Which part of the target does the binder cover? The target is a heavy-metal-associated domain-containing protein from Flavobacteriaceae. The starting binder, a 79-residue minibinder, lies mainly along a helical stretch near the target's N-terminus, where leucine, isoleucine and valine form an oily strip edged by lysine and arginine. The binder's first and third helices do most of the touching.

The target's sequence: MFVKHKSLTLKYLNSTRTVLLILKDKIMSILTDNVIPGNHGKIFGTNAIEDLDLLEIKSSLLELDGIKDVLLNTDIFPREFTVHTSKMIPISAIENRVKLVGFHAIPKGLFEL

The starting binder's sequence: SILEELRFLVYDAYEMSQESKEIEEMYKYILKLYKEIEKEEGYYYEGKDGGNIFLFLKIMEFLEAVDEFLYVFEEEENQ

The predicted pose of the binder on its target:
Amino acid sequence: MFVKHKSLTLKYLNSTRTVLLILKDKIMSILTDNVIPGNHGKIFGTNAIEDLDLLEIKSSLLELDGIKDVLLNTDIFPREFTVHTSKMIPISAIENRVKLVGFHAIPKGLFEL
Amino acid sequence: SILEELRFLVYDAYEMSQESKEIEEMYKYILKLYKEIEKEEGYYYEGKDGGNIFLFLKIMEFLEAVDEFLYVFEEEENQ
């Protein structure tokens, strides 16, 4: 049977679209669930206010394998920090570490608008 | 793996590309993007340390190219 029959072609098209949608969702989940190495870093908001508390958060995060740098932004309220990584790090790992220090972090960012 | 799933989309586009010259040219572009991703794939899929945002952005570019291909293909089939 040749592939050009309209009914068969439409079924093939629908199957391909299904795979496409699944993949788009999968890639978006990877991008939203992780801090990925690159130029941008991942911005987090925090309920920590004082410079000393932010420095403690930074020191604690830098103990995680794969954290390359943590840049504090104290010119904004709520306070923010940006995490740069050398490998893929789950956002939950960062959130949990900040919680252990005694504060909370909420991811903000490019792909969550 | 993600690379295997991208390969399935390339195969599907190849099968569909027999319909017109425009669709064939779009398929060639999709194949080009796939080969670029394949060159970088071992870094992403095998390493726990792997991944960089530019690879994922290139994968999104590939997926958008497939989406456009499917749109044009469907338009031609409906005429």

How far can the outcomes be trusted? No measured affinities support them: structures and rankings alike are computed. Each variant below is compared with the parent, meaning the best-ranked design so far.

## N52A/F56I/F73A, helix 3

What happens when three side chains on the binder's third helix shrink together? In the parent, Asn52 only grazes the target's Ile36 and Pro37. Phe56 fills a pocket lined by the target's Ile27, Ile30, Leu31, Ile36 and Met88, and Phe73 rests on its Thr9.

The variant is inferior by the score, so the parent stays. Ile56 keeps only Leu31 and Ile36, Ala73 merely brushes Leu13, and the binder shifts its pose. Smaller side chains probably fill the oily surface less well, but the three substitutions are not separated.

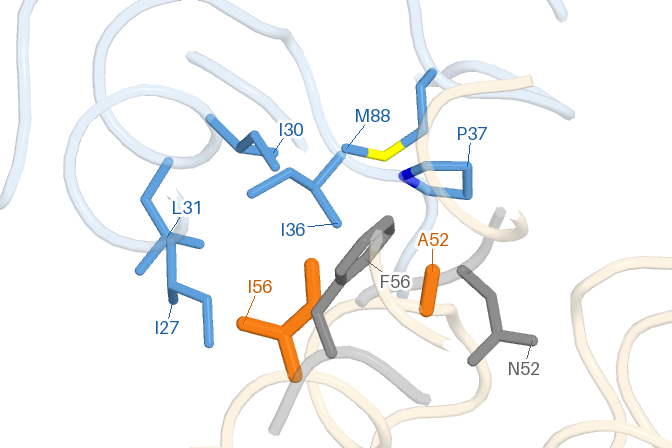
Close-up of N52A and F56I, with the old side chains gray, the new ones orange and the target's residues, including Ile27, Leu31, Ile36 and Met88, blue. In every panel, a dashed line is a polar contact in that particular model; only those that persist from model to model count as bonds in the text.

## I53R, start of helix 3

Can a long, charged residue stand in for Ile53? In the parent, this binder residue contributes a backbone-to-backbone hydrogen bond with the target's Pro37.

Predicted binding is essentially unchanged, and the parent is kept. Arg53 loses that hydrogen bond but lies against the target's Ile36. The carbon-rich part of arginine may offset the loss.

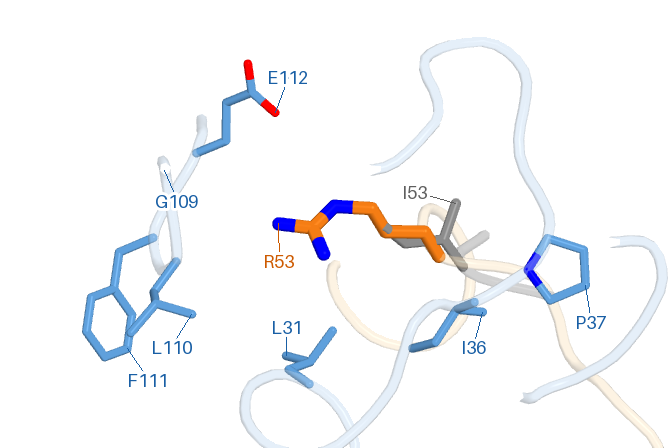
Close-up of I53R, with target residues including Ile36, Pro37 and Phe111.

## I37S/F73A, helices 2 and 3

What if a residue away from the target changes along with one that touches it? The binder's Ile37, on helix 2, has no steady contact with the target, while Phe73 packs against Thr9.

This variant is expected to reduce affinity greatly, and the parent remains. The model no longer places the binder with confidence, so no new contacts can be read. Losing the aromatic ring at 73 may contribute, but I37S may matter as much.

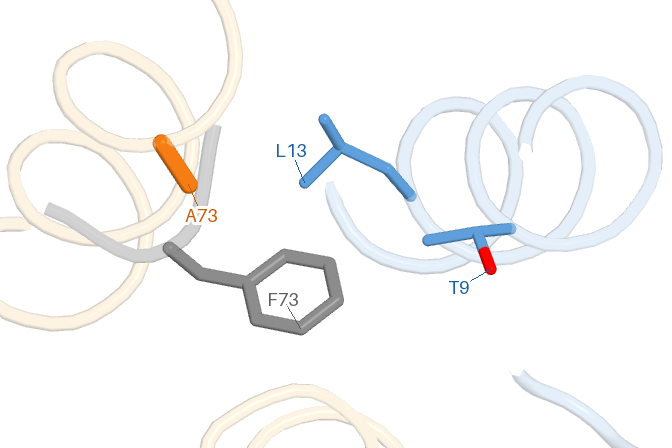
Close-up of F73A, laid onto the earlier design's pose, with target residues Thr9 and Leu13.

## D12V/E64W, helices 1 and 3

Does the interface need these two acidic residues? The binder's Asp12 hydrogen-bonds to the target's Thr16, and its Glu64 forms a salt bridge with Lys24.

By the score, the variant neither gains nor loses appreciably, so it is not carried forward. Val12 packs on the target's Tyr12 and Thr16, whereas Trp64 finds no steady contact. Valine's oily contact with Tyr12 may help balance the lost polar bonds.

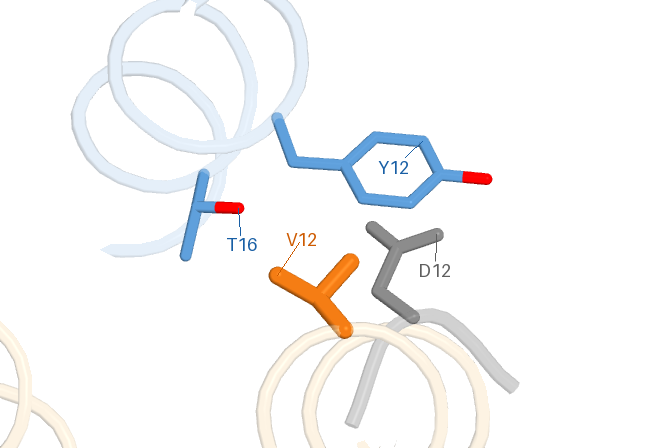
Close-up of D12V, with target residues Tyr12 and Thr16.

## L70D, helix 3

How does a negative charge fare in place of Leu70? This binder leucine packs against the target's Leu13, Thr16 and Arg17.

Predicted binding is reduced severely, and the parent stands. No reliable placement of the variant emerges, so Asp70 has no contacts to report. With only this one substitution made, the drop belongs to it; a likely reason is that a charged side chain suits the contact with Leu13 poorly.

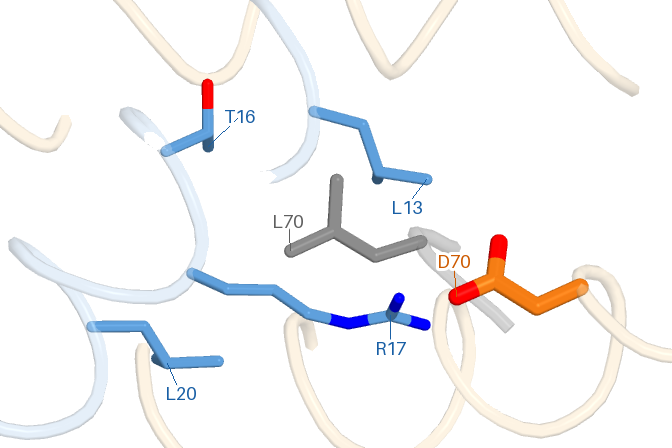
Close-up of L70D, laid onto the earlier design's pose, with target residues Leu13, Thr16, Arg17 and Leu20.

## Y11V/M16I/F56K, helices 1 and 3

What follows when two oily residues are reshaped and a third becomes lysine? In the parent, the binder's Tyr11 has no steady contact, Met16 packs on the target's Tyr12 and Thr16, and Phe56 sits among Ile27, Ile30, Leu31, Ile36 and Met88.

The variant is far inferior by the score and is dropped. Its binding pose is too uncertain to describe. A positive charge at 56 probably fits that oily pocket badly, though the other two substitutions could share the blame.

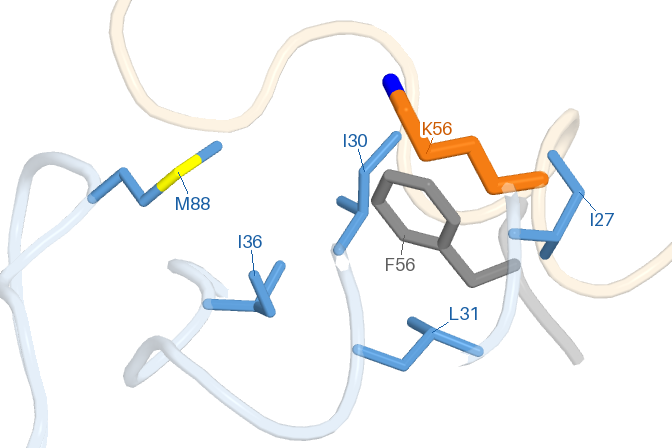
Close-up of F56K, with target residues Ile27, Ile30, Leu31, Ile36 and Met88.

## D12N/E19D/I59L, helices 1 and 3

Do three conservative substitutions add up to anything? The binder's Asp12 hydrogen-bonds to the target's Thr16, Glu19 touches nothing steadily, and Ile59 packs on Ile27.

The computed ranking stays about level, leaving the parent in place. Asn12 packs on the target's Tyr12 and hydrogen-bonds to Ser15 and Thr16, while Leu59 only skims Ile27. Asparagine is still polar, which may explain why hydrogen bonding survives here.

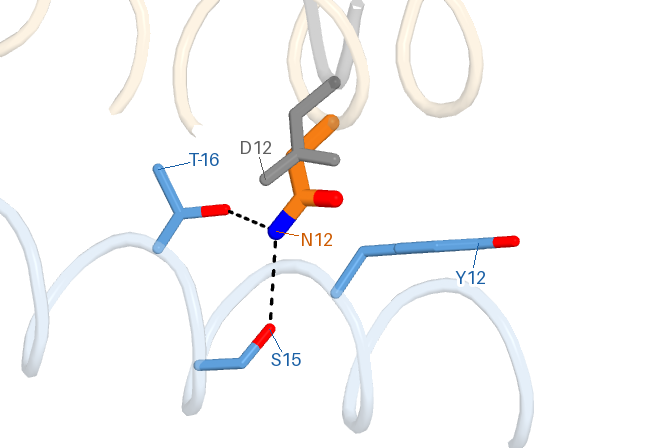
Close-up of D12N, with target residues Tyr12, Ser15 and Thr16.

## D49P, loop

Does a proline in the loop before helix 3 matter to the target? The binder's Asp49 makes no steady contact with it.

Predicted binding is unchanged to any meaningful degree, and the parent is retained. Pro49 makes no steady contact either, although the pose shifts. The contacts offer no explanation for that shift.

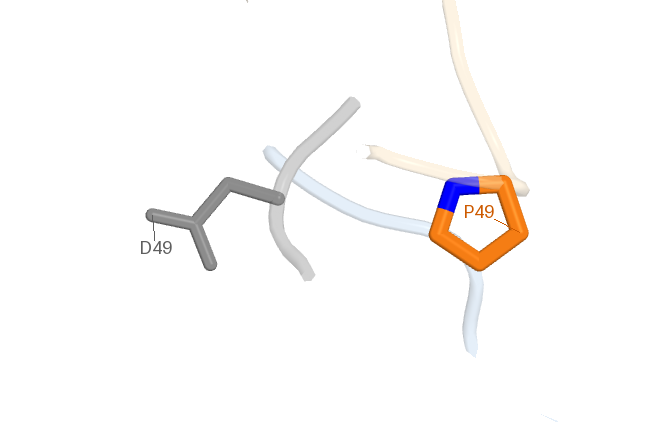
Close-up of D49P, with the old binder laid onto the new pose and no target residue close enough to be drawn.

## I53L/D67Y, helix 3

Can leucine and tyrosine replace Ile53 and Asp67? The first supplies a backbone hydrogen bond to the target's Pro37; the second packs on Leu20 and forms a salt bridge with Lys24.

A large reduction in affinity is expected, so the parent carries on. The variant's pose cannot be trusted, which leaves its contacts unknown. Tyrosine lacks the negative charge that pairs with Lys24, a plausible cost, but the pair does not show which substitution is responsible.

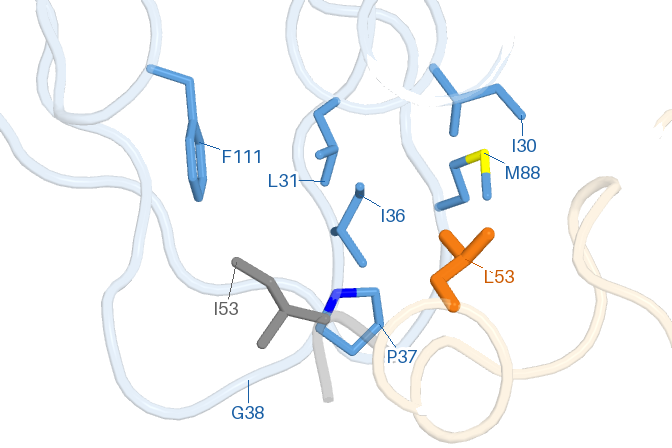
Close-up of I53L, laid onto the earlier design's pose, with target residues including Ile36, Pro37 and Met88.

## D67V, helix 3

What does Asp67 contribute on its own? In the parent it packs on the target's Leu20 and pairs its charge with that of Lys24.

The variant is inferior by a wide margin, and the parent survives. Again the model settles on no dependable pose. Because this substitution stands alone, the fall can be assigned to it, and the loss of a negative charge facing Lys24 is the likely reason.

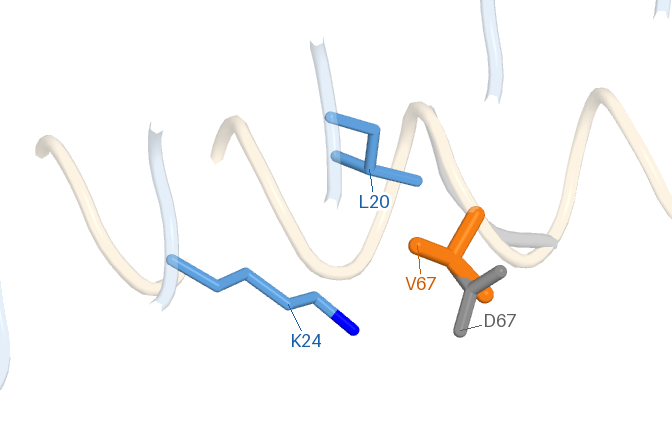
Close-up of D67V, laid onto the earlier design's pose, with target residues Leu20 and Lys24.

## N52I, helix 3

Would an oily, branched side chain suit position 52? The binder's Asn52 lies at the edge of contact with the target's Ile36 and Pro37.

Predicted binding is greatly reduced, and the parent is unchanged. The variant has no dependable pose. So slight a contact in the parent does not explain so large a fall.

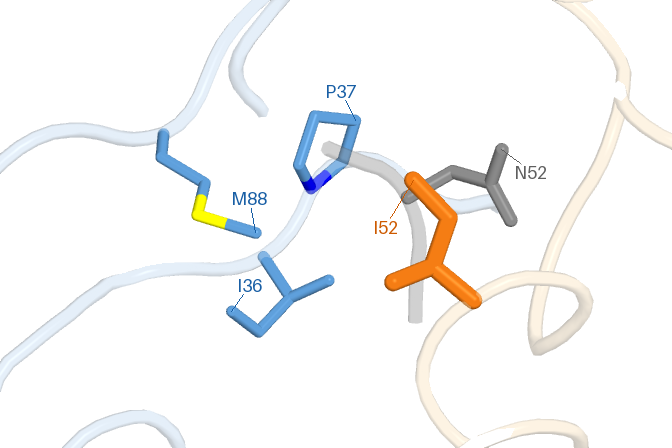
Close-up of N52I, with target residues Ile36, Pro37 and Met88.

## L63F, helix 3

Is there room for a ring at position 63? The binder's Leu63 packs on the target's Leu20, Leu23 and Lys24.

By the score, parent and variant are nearly equal, so the parent keeps its place. Phe63 holds all three contacts and adds Ile27. Its larger oily surface probably accounts for the extra reach, but that brings no clear predicted benefit.

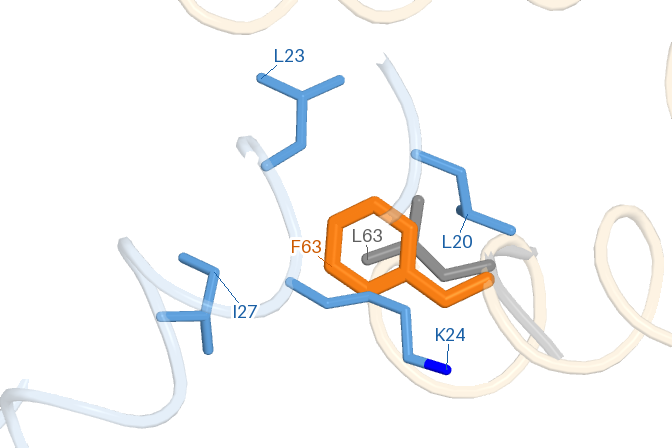
Close-up of L63F, with the old binder laid onto the new pose and target residues Leu20, Leu23, Lys24 and Ile27.

## E15I/L63M, helices 1 and 3

What if Glu15 turns oily while Leu63 becomes methionine? The binder's Glu15 packs on the target's Tyr12, and Leu63 on Leu20, Leu23 and Lys24.

The variant is superior by the score and becomes the new parent. Ile15 still packs on Tyr12, and Met63 keeps its neighbors while adding Ile27. An uncharged, oily residue may suit Tyr12's ring better than glutamate does, but the gain belongs to the pair.

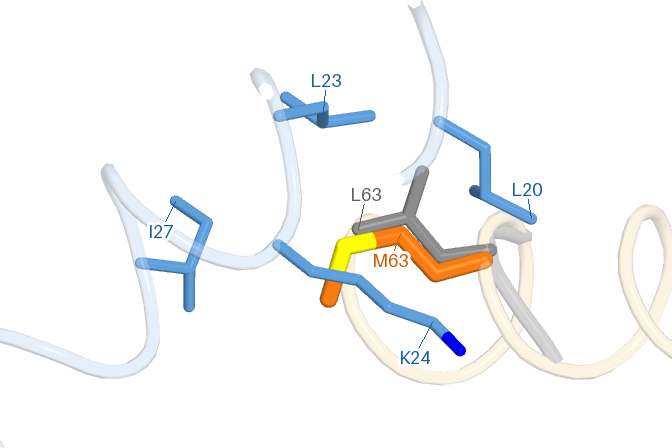
Close-up of L63M, with the old binder laid onto the new pose and target residues Leu20, Leu23, Lys24 and Ile27.

## L9M/D49P/E77L, helix 1, loop and helix 3

How do three scattered substitutions act on this parent? The binder's Leu9 packs on the target's Thr16, Val19 and Leu20, Asp49 touches nothing steadily, and Glu77 packs on Thr9.

The variant is expected to enhance affinity and is carried forward as the parent. Met9 holds the same three contacts, and Pro49 remains clear of the target. Leu77 packs on Thr9 and Leu10, while its backbone hydrogen-bonds to Lys6. Leucine's oily side chain probably favors the Leu10 contact, though the gain cannot be assigned to one substitution.

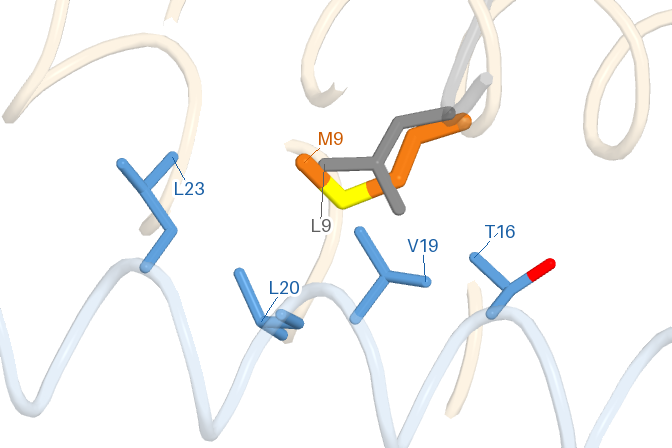
Close-up of L9M, with target residues Thr16, Val19, Leu20 and Leu23.

## D12N, helix 1

Does asparagine serve at position 12 when it arrives alone? In this parent, the binder's Asp12 packs on the target's Tyr12 and hydrogen-bonds to Ser15 and Thr16.

Predicted binding is reduced, and the parent is kept. Asn12 stays on Tyr12, now with a hydrogen bond to it, but loses those to Ser15 and Thr16. The pose shifts too, and the binder's Glu5 gives up its salt bridge with Lys26. These losses may explain the decline, although earlier variants with a changed residue 12 held level.

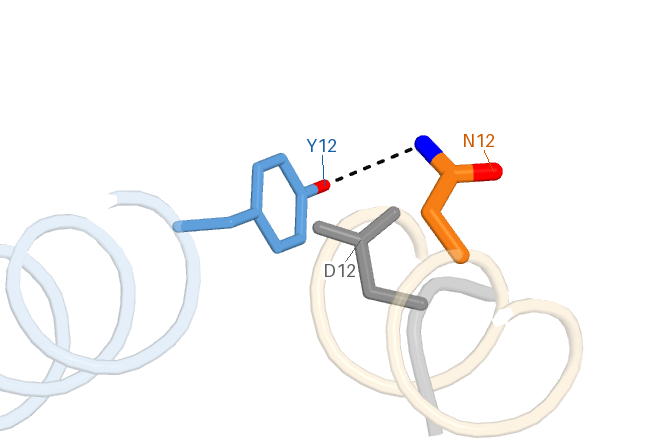
Close-up of D12N, with the old binder laid onto the new pose and target residue Tyr12.

## A13I/Y44V/D67R, all three helices

What happens when a substitution lands on each helix, one of them reversing a charge? The binder's Ala13 has no steady contact, Tyr44 packs on the target's Leu113, and Asp67 packs on Leu20 and bridges to Lys24.

The variant is inferior by the score, so the parent holds. Ile13 barely reaches Thr16, Val44 loses Leu113, and Arg67 just grazes Leu20 as the pose shifts. Arginine near Lys24 places like charges together, a probable penalty, but the three effects remain entangled.

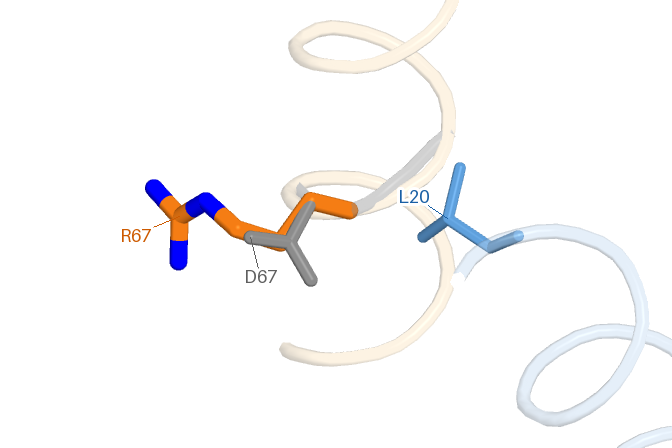
Close-up of D67R, with the old binder laid onto the new pose and target residue Leu20.

## N52A, helix 3

What does alanine do at position 52 by itself? In this parent, the side chain of the binder's Asn52 hydrogen-bonds to the backbone of the target's Phe111.

Predicted binding is improved, and the variant becomes the parent. Ala52 packs on Phe111 and Glu112, while the side chain of the binder's Tyr44 now hydrogen-bonds to Phe111's backbone. That new bond may compensate for the one asparagine loses.

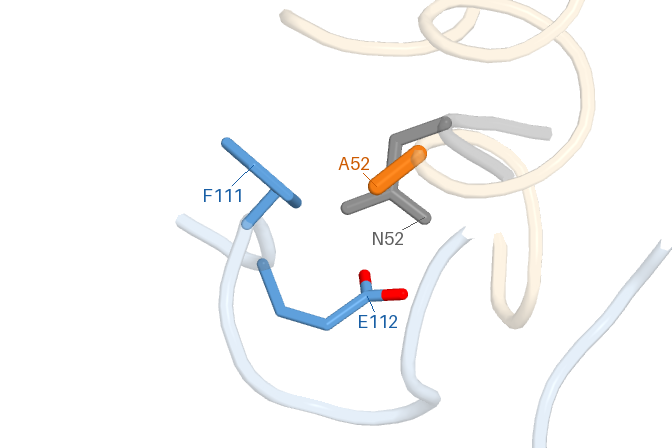
Close-up of N52A, with target residues Phe111 and Glu112.

## The best design

Which design ends up on top? It is the last variant, carrying L9M/E15I/D49P/N52A/L63M/E77L relative to the start, and its predicted binding is far better than the starting design's.

The final binder's sequence: SILEELRFMVYDAYIMSQESKEIEEMYKYILKLYKEIEKEEGYYYEGKPGGAIFLFLKIMEFMEAVDEFLYVFEEELNQ

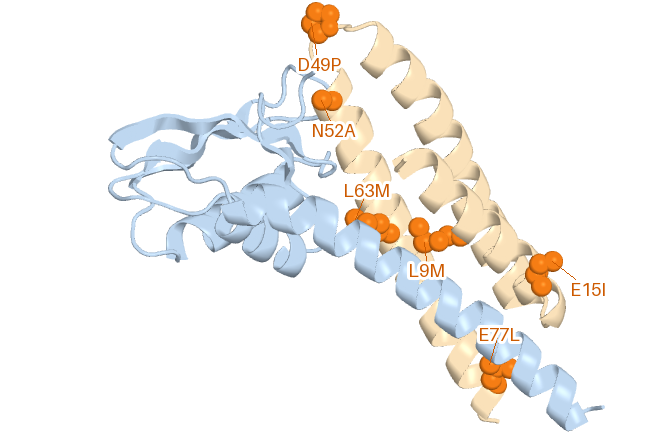
The whole final complex, target pale blue and binder pale orange, with the side chains that differ from the start as orange spheres.

## What this target wants from a binder

Which positions carry the interface? The predictions favor an oily row on the binder's helices 1 and 3, facing the target's N-terminal helical stretch. Leu70 is the clearest case: aspartate there is strongly disfavored. Position 63 accepts leucine, phenylalanine or methionine, all able to pack on Leu20, Leu23 and Lys24. Methionine at 9, isoleucine at 15 and leucine at 77 also appear in improved variants, but none is tested alone.

Where does charge belong? Aspartate at 67, opposite the target's Lys24, is strongly favored over valine, and the variants carrying tyrosine or arginine there also fall, alongside other substitutions. At 12, aspartate is favored over asparagine in the later parent, though the earlier results are level. Glu64 looks less critical, since its salt bridge disappears in a variant that holds level.

What about the target's C-terminal end? In the final model, Tyr44 and Ala52 of the binder meet Phe111, and Tyr44 also packs on Leu113. Small alanine is favored at 52 in that setting, while isoleucine fares badly in the starting one.

What is best avoided? The predictions speak against a negative charge at 70 and against losing the one at 67. They also caution, less firmly, against lysine at 56 and against trimming Phe73, because those substitutions are only ever seen in company.